Engineer: The target is a bacterial anti-sigma factor antagonist: MDIRSAGDVKIPVIIPRVDAHTAKEVEAKLNDLVNGGSKRIVCDFSQNDYISSAGLRVFLQMLKIMQKSGGKIVLCSLKPQVKEVFDMAGFSQLFRIFDTEEDAVKEL

The starting nanobody, numbered sequentially along its chain, is: QVQLVESGGGLVQAGGSLRLSCTASGYTFSELSLAWYRQAPGKERELVAAISSEGFTNYADSVKGRFTISRDNTKNTVSLQMDSLKPEDTAVYYCNALALSGDSPDSEKFWGQGTQVTVSS

Backbone model:
């Protein structure tokens, strides 16, 4: 999983398929960012085609961690089929979701 | 446990307006994330509009520019202002609340009973 930077904003590029196996790797990488002191995270979903319930749980846990530490985590560039999953899972009422990475970074 | 009570549904002519309201109790309202969903006959339930505990909004493409979600933390209400209504907006509208508590992503989802909105041509 690639991680880009824009100043102090970290931009993990979410892998195409987040399932029960790959969710653990995504979680480990996100935890490394937080443990490294990252306070501003933009999750780039432009390459993501699929997310399981295990994957959703990872992002919910990260939201709770970031809220507790005073940091921010937002999502961007969701494909329509993934956006529908996020809508029904309640992510659209929990997360800021931006159309583009540029908009997300600008608002952080 | 969160209790949600919707109101404001009804019959309206196309081009008209309605305002839905949902009152929440049984939790600290300012910590809830809130949404309106709708379900038309023979269709799956779909998101209409969402507002986070921080006040950020997300809208379905089909309602952008016509609907406005808002929250009033002093009255424990979330509202949906629906303008320029179309017959295609006819559905049962459901209030939804999500509380982040514990370590479970699914632990605290709550639904209202639904309120009917009918838009006649």
């Amino acid at each position: 999983m690639d991680i880009r930077s824009a100043g102090d904003v970290k931009i993990p590029v979410i892998i195409p398929r987040v399932d029960a196996h790959t969710a653990k790797e995504v979680e480990a990488k996100l935890n490394d960012l937080v443990n490294g002191g990252s306070k501003r995270i933009v999750c780039d979903f432009s390459q993501n085609d699929y997310i399981s319930s295990a994957g959703l749980r990872v992002f919910l846990q990260m939201l709770k961690i970031m809220q507790k530490s005073g940091g921010k985590i937002v999502l961007c560039s969701l494909k329509p089929q993934v956006k529908e999953v996020f809508d029904m899972a309640g992510f659209s009422q929990l997360f800021r979701i931006f159309d583009t990475e540029e908009d997300a970074v600008k608002e952080l | 446990q969160v209790q949600l009570v919707e109101s404001g549904g009804g019959l309206v002519q196309a081009g008209g307006s309605l305002r839905l309201s949902c009152t929440a109790s049984g939790y600290t309202f300012s910590e809830l994330s809130l949404a309106w969903y709708r379900q038309a006959p023979g269709k799956e339930r779909e998101l209409v509009a969402a507002i986070s505990s921080e006040g950020f909004t997300n809208y379905a493409d089909s309602v952008k520019g016509r609907f406005t979600i808002s929250r009033d933390n002093t009255k424990n209400t979330v509202s949906l202002q629906m303008d320029s209504l179309k017959p295609e907006d006819t559905a049962v509208y459901y209030c939804n609340a999500l509380a982040l508590s514990g370590d479970s992503p699914d632990s605290e989802k709550f639904w209202g009973q639904g309120t009917q909105v009918t838009v006649s041509s």

Analyst: Every structure and effect discussed here is predicted, and none is measured.

Engineer: What does Phe56→Met + Pro105→Ser + Asp106→Arg + Lys109→His do to the nanobody?

Analyst: It is predicted to be strongly deleterious. Originally, Phe56 in CDR2 rests against target Arg96, and Pro105 in CDR3 against target Arg57 and Leu60. The variant has no reliable pose, and the four effects cannot be separated.

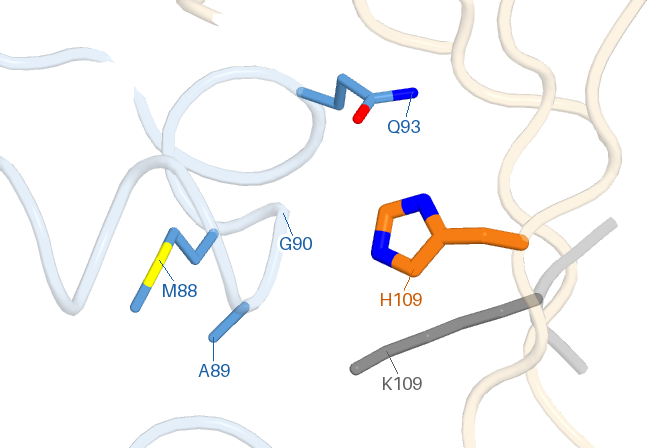
Lys109→His near target Met88 and Ala89, with the old side chain gray, the new one orange and target residues blue. In every panel, a dashed line is a polar contact in that particular model; the discussion ignores those that don't recur across predictions.

Engineer: What about Ser52→Glu + Leu100→Val + Asp103→Ser + Pro105→Ser?

Analyst: A much weaker binder is expected, with no dependable placement. Leu100 in CDR3 normally meets target Leu63, Lys64 and Leu94. Shortening it while replacing Pro105 may remove useful nonpolar surface.

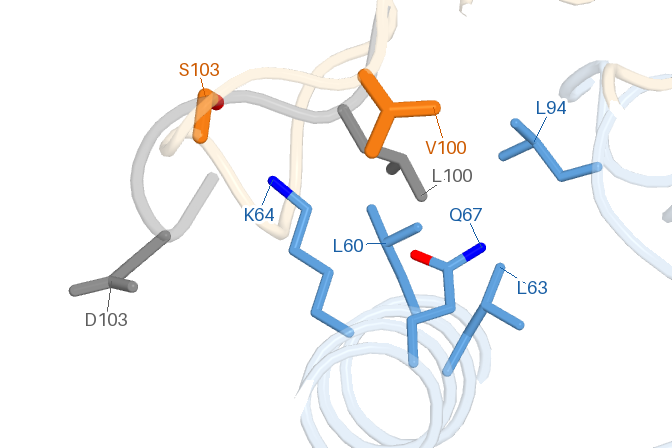
Leu100→Val + Asp103→Ser, with target Leu63, Lys64 and Leu94.

Engineer: And Ser53→Asn + Asn58→Trp, in CDR2?

Analyst: The pair is predicted to destabilize the complex. Asn58 hydrogen-bonds to the target backbone at Ser92 and Phe95, which a bulky indole probably cannot reproduce, though the new pose is uncertain.

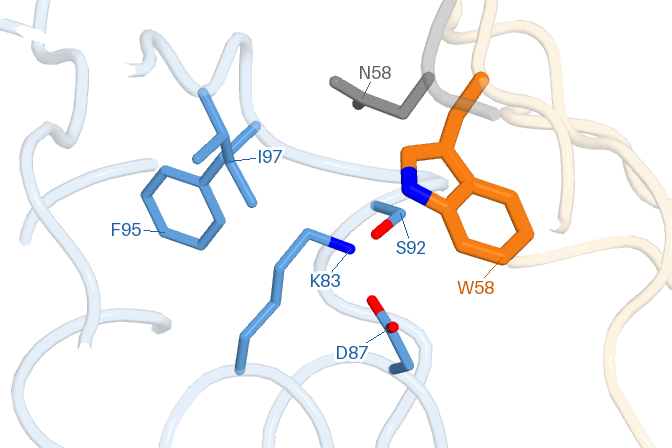
Asn58→Trp, with target Ser92, Phe95 and Ile97.

Engineer: How does Ala35→Leu fare in CDR1?

Analyst: It is expected to be a far weaker binder. The alanine methyl sits against target Gln93. No credible pose emerges with leucine, suggesting too little room for a larger side chain.

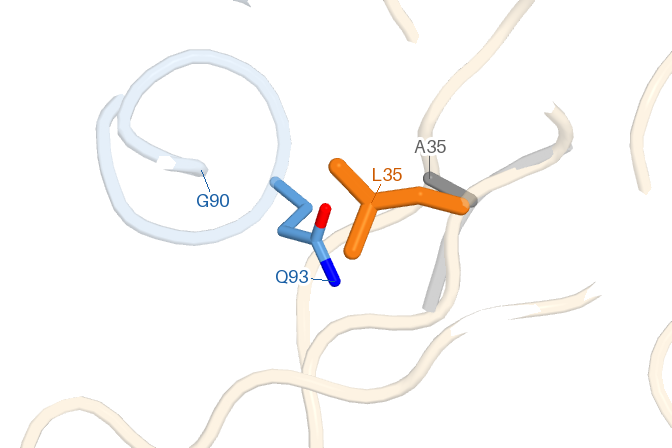
Ala35→Leu laid onto the earlier pose, beside target Gly90 and Gln93.

Engineer: What happens with Ser52→Lys in CDR2?

Analyst: It is predicted to be deleterious. Serine only grazes target Gln93 and Leu94, whereas lysine lies along target Gln93 through Arg96 and hydrogen-bonds to the Leu94 backbone. These added contacts do not explain the loss.

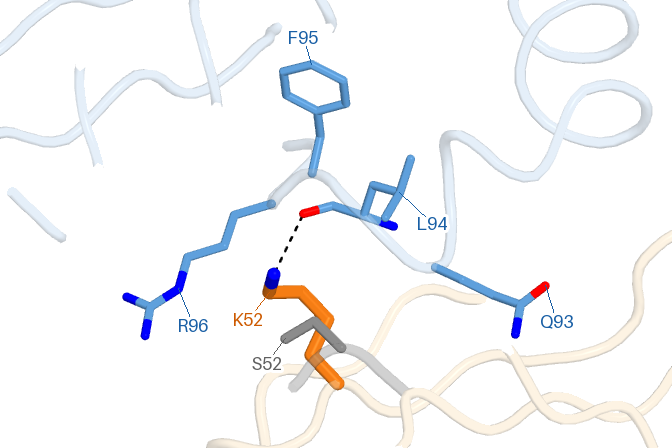
Ser52→Lys, with target Gln93, Leu94, Phe95 and Arg96.

Engineer: And Ala35→Leu + Ser101→Thr?

Analyst: This is predicted to destabilize the complex greatly, leaving its geometry unclear. Ser101 in CDR3 only brushes target Lys64, and threonine there fails to rescue Leu35.

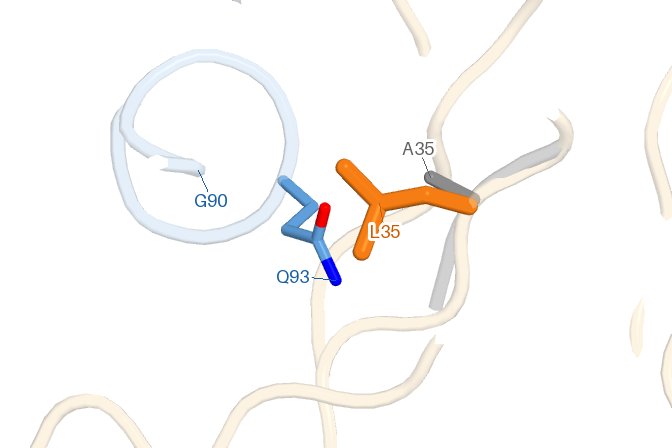
Ala35→Leu superimposed on the earlier pose, with target Gly90 and Gln93.

Engineer: What does Ser52→Met give?

Analyst: A weaker binder is expected. The nanobody docks differently, with methionine against target Leu56, Met88 and Ala89. Together with the lysine result, this suggests that long side chains suit position 52 poorly.

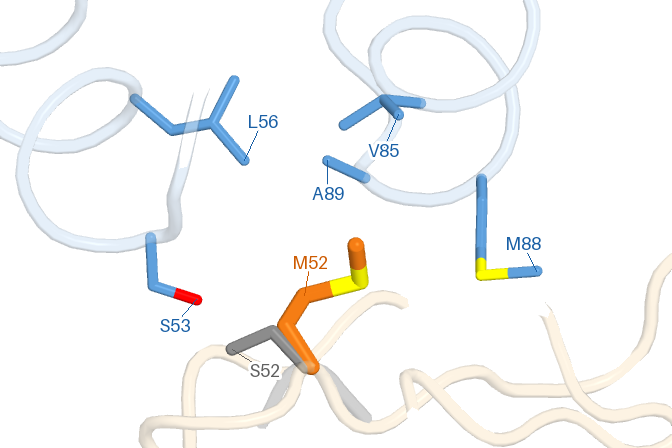
Ser52→Met, with the old binder laid onto the new pose near target Leu56, Met88 and Ala89.

Engineer: How about Lys109→Gln in CDR3?

Analyst: It is predicted to be beneficial and becomes the running best. Lysine hardly reaches target Met88 and Ala89, while glutamine hydrogen-bonds to the Met88 backbone. A neutral amide plausibly suits this uncharged patch better.

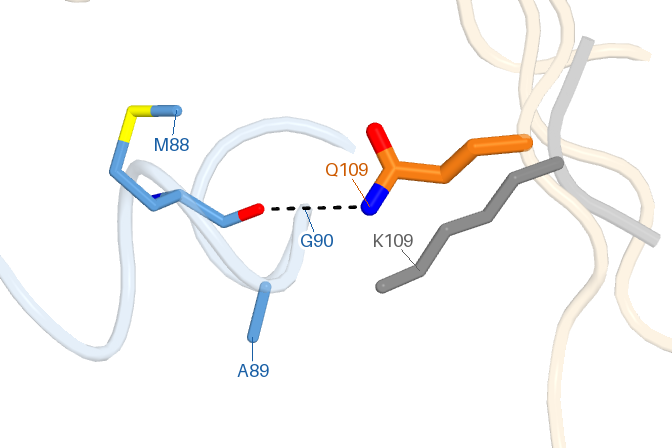
Lys109→Gln, with target Met88, Ala89 and Gly90.

Engineer: On that background, what about Ser52→Thr + Glu54→Asp + Ala99→Arg + Ser104→Asp?

Analyst: The set is predicted to stabilize the complex, and all four carry forward. In CDR2, Thr52 fits against target Gln93 and Leu94, Asp54 gains a salt bridge to target Arg96, and Phe56 now reaches target Phe98. In CDR3, Arg99 finds no lasting partner, and position 104 keeps its backbone hydrogen bond to target Lys64. No single mutation can be credited.

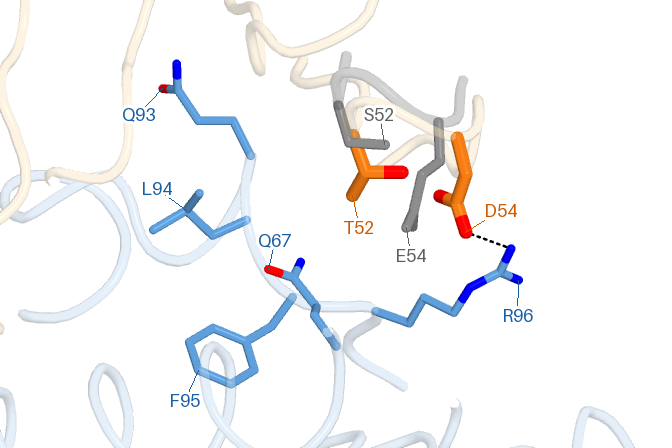
Ser52→Thr + Glu54→Asp, with target Gln93, Leu94 and Arg96.

Engineer: What follows from Leu98→Thr + Asp106→Arg in CDR3?

Analyst: The pair is predicted to be deleterious. Thr98 trades contact with target Gly90 for a hydrogen bond to target Gln93. Position 106 loses its salt bridge to target Arg57 and lies against target Ala89 instead, so the charge reversal may be the cost.

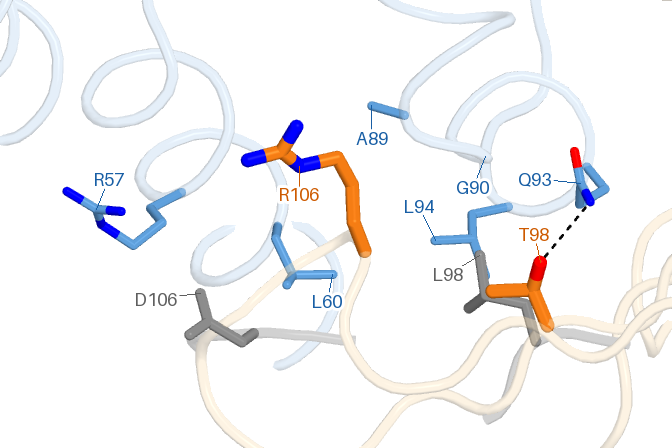
Leu98→Thr + Asp106→Arg, with target Arg57, Ala89 and Gln93.

Engineer: And Thr52→Ala + Asp54→Trp?

Analyst: That variant is expected to be a much weaker binder. The salt bridge to target Arg96 disappears, and the pose shifts, with tryptophan against target Leu63, Lys64, Gln67 and Leu94. Ala52 makes little contact and binder Ser33 loses its hold on target Gln93, losses the new packing apparently cannot offset.

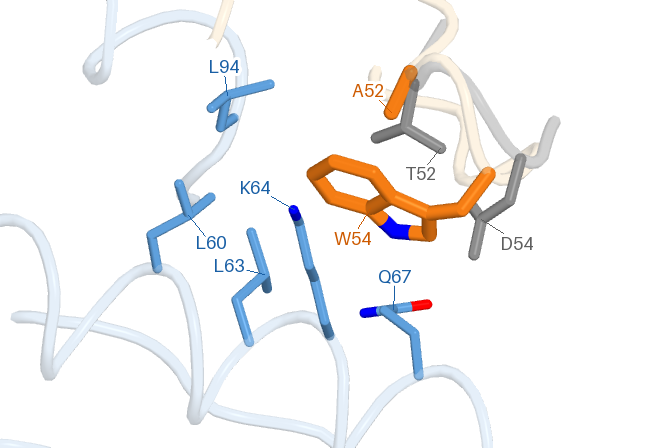
Thr52→Ala + Asp54→Trp, with the old binder laid onto the new pose near target Leu63, Lys64, Gln67 and Leu94.

Engineer: What about Ser33→Asp + Leu34→Ile + Ala50→Thr + Phe56→Tyr, across CDR1 and CDR2?

Analyst: They are predicted to destabilize the complex severely, and no trustworthy pose remains. Ser33 hydrogen-bonds with target Gln93, and Ala50 lies against target Ser92 and Gln93. Added charge or bulk could disturb that close fit.

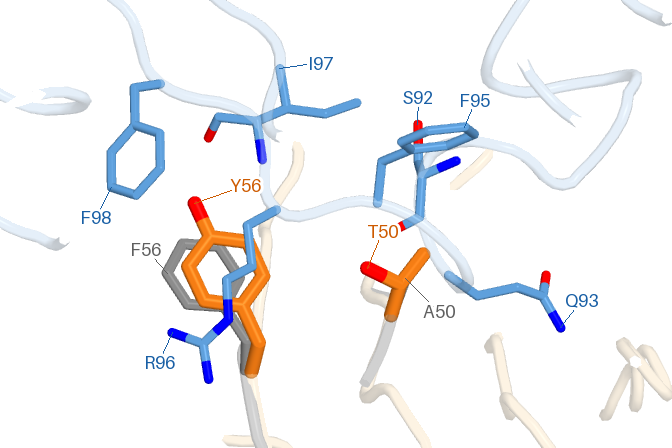
Ala50→Thr + Phe56→Tyr laid onto the earlier pose, with target Ser92, Gln93, Arg96 and Phe98.

Engineer: What does Leu98→Thr do alone?

Analyst: It is predicted to be neutral and is not kept. Threonine gains a hydrogen bond to target Gln93 while the backbone of binder Ser33 loses one, perhaps an even trade. This implicates Asp106→Arg in the earlier pair.

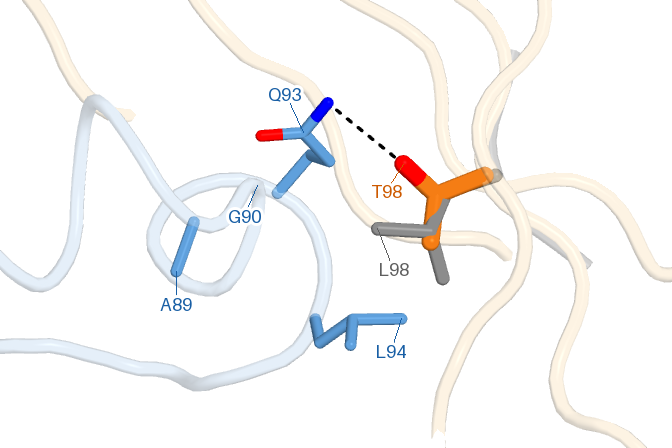
Leu98→Thr, with target Gly90, Gln93 and Leu94.

Engineer: And Thr52→Ser + Asp54→Glu + Arg99→Ala + Asp104→Pro?

Analyst: Predicted binding is about the same, so the running best stands. The salt bridge to target Arg96 and position 104's hydrogen bond to target Lys64 are lost, while Phe56 exchanges target Phe98 for Leu94 and Phe95. That bridge therefore seems dispensable in this combination.

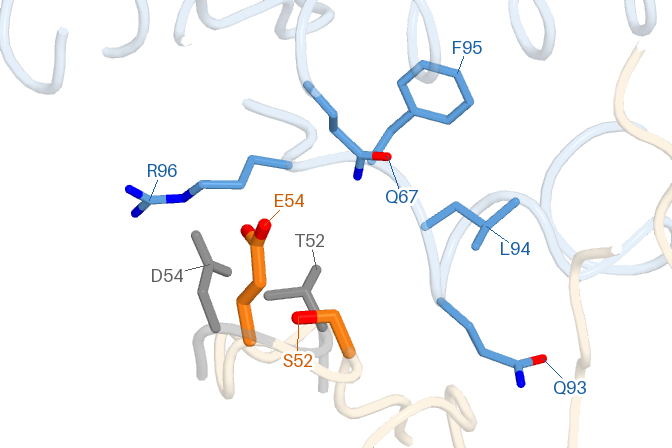
Thr52→Ser + Asp54→Glu, with target Gln67, Gln93 and Arg96.

Engineer: How does Phe56→Met + Leu100→Pro + Ser101→Arg + Pro105→Ser fare?

Analyst: A far weaker binder is expected, without a convincing pose. In the running best, Leu100 contacts target Leu60 and Lys64, and the backbone of Ser101 hydrogen-bonds to that lysine. Adding one proline and removing another may reshape CDR3.

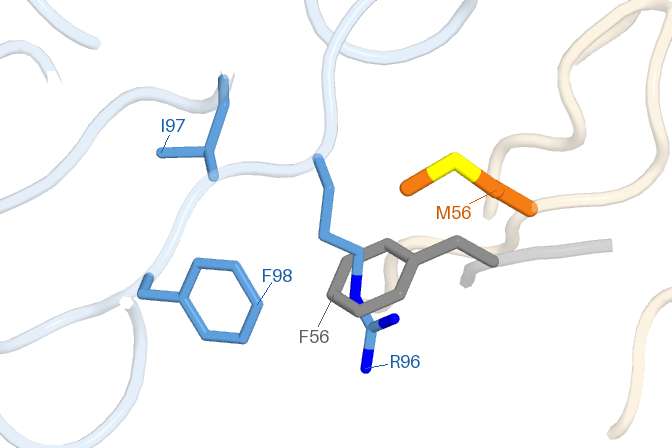
Phe56→Met, with target Arg96, Ile97 and Phe98.

Engineer: What about Leu98→Thr + Ser107→Val?

Analyst: This is expected to be a much stronger binder and becomes the running best. Ser107 in CDR3 only skims the target, whereas valine nestles against its Leu60, Phe91 and Leu94. Binder Thr98 and Tyr37 gain hydrogen bonds to target Gln93. Since Leu98→Thr alone is neutral, covering that hydrophobic patch probably drives the gain, although valine may need Thr98 alongside it.

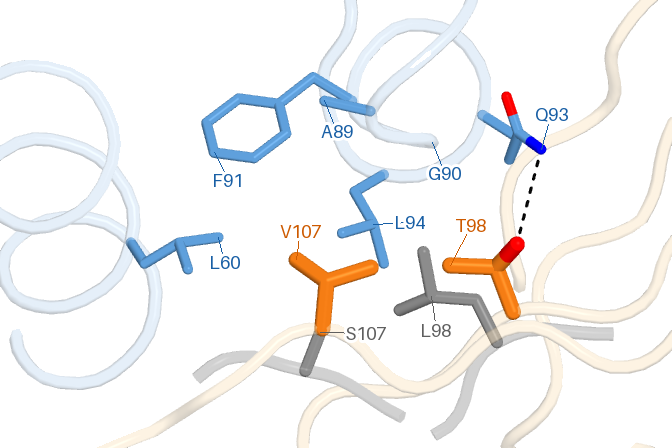
Leu98→Thr + Ser107→Val, with target Leu60, Phe91, Gln93 and Leu94.

Engineer: And Phe56→Met + Asp104→Arg + Pro105→Tyr + Asp106→Tyr?

Analyst: The combination is predicted to be highly deleterious. Both aspartates form salt bridges with target Arg57 in the running best, and neither replacement can. Tyr105 retains proline's packing but loses the backbone hydrogen bond to that arginine, and Met56 gives up target Phe98. Lost charge pairing is a likely contributor.

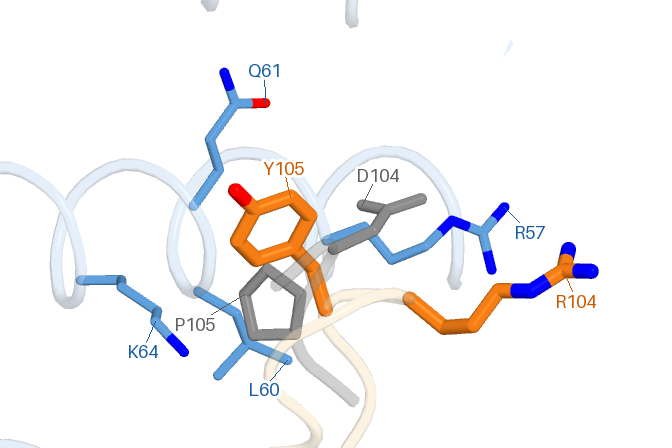
Asp104→Arg + Pro105→Tyr, with target Arg57, Leu60, Gln61 and Lys64.

Engineer: What does Ala35→Met + Asn58→Arg do?

Analyst: It is predicted to destabilize the complex sharply, with no reliable placement. Asn58 by now only brushes target Ser92 and Ile97, while Ala35 still abuts target Gln93. Crowding by methionine would fit the leucine result, though arginine may contribute.

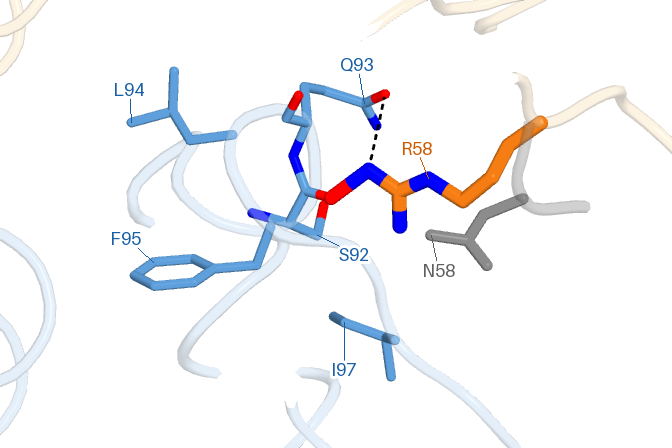
Asn58→Arg, with target Ser92, Phe95 and Ile97.

Engineer: Which design comes out best overall?

Analyst: The one carrying Ser52→Thr + Glu54→Asp + Leu98→Thr + Ala99→Arg + Ser104→Asp + Ser107→Val + Lys109→Gln, which is expected to be a much stronger binder than the start: QVQLVESGGGLVQAGGSLRLSCTASGYTFSELSLAWYRQAPGKERELVAAITSDGFTNYADSVKGRFTISRDNTKNTVSLQMDSLKPEDTAVYYCNATRLSGDDPDVEQFWGQGTQVTVSS

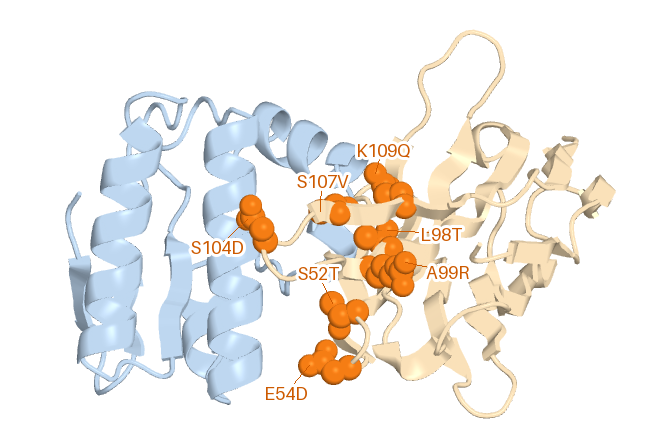
The whole final complex, with the target pale blue, the binder pale orange and side chains that differ from the start as orange spheres.

Engineer: What does this target want from a binder?

Analyst: The predictions favor a close fit around target Gln93, with small side chains at binder positions 35 and 50 and hydrogen-bonding partners in Ser33, Tyr37, Asn96 and Thr98. Nearby, framework Tyr37 and a neutral Gln109 bond to the target backbone at Asp87 and Met88, respectively.

In CDR3, they favor nonpolar Leu100, Pro105 and especially Val107 over the patch formed by target Leu60, Leu63, Phe91 and Leu94, with acidic residues at 104 and particularly 106 facing target Arg57. In CDR2, aromatic Phe56 covers target Arg96 and Phe98, while the Asp54 salt bridge appears optional.

They disfavor bulk at binder position 35, long side chains at 52 and, probably, positive charge at 106. Large hydrophobic residues at 52 or 54 also warrant caution, since their new contacts come with a displaced pose and weaker predicted binding.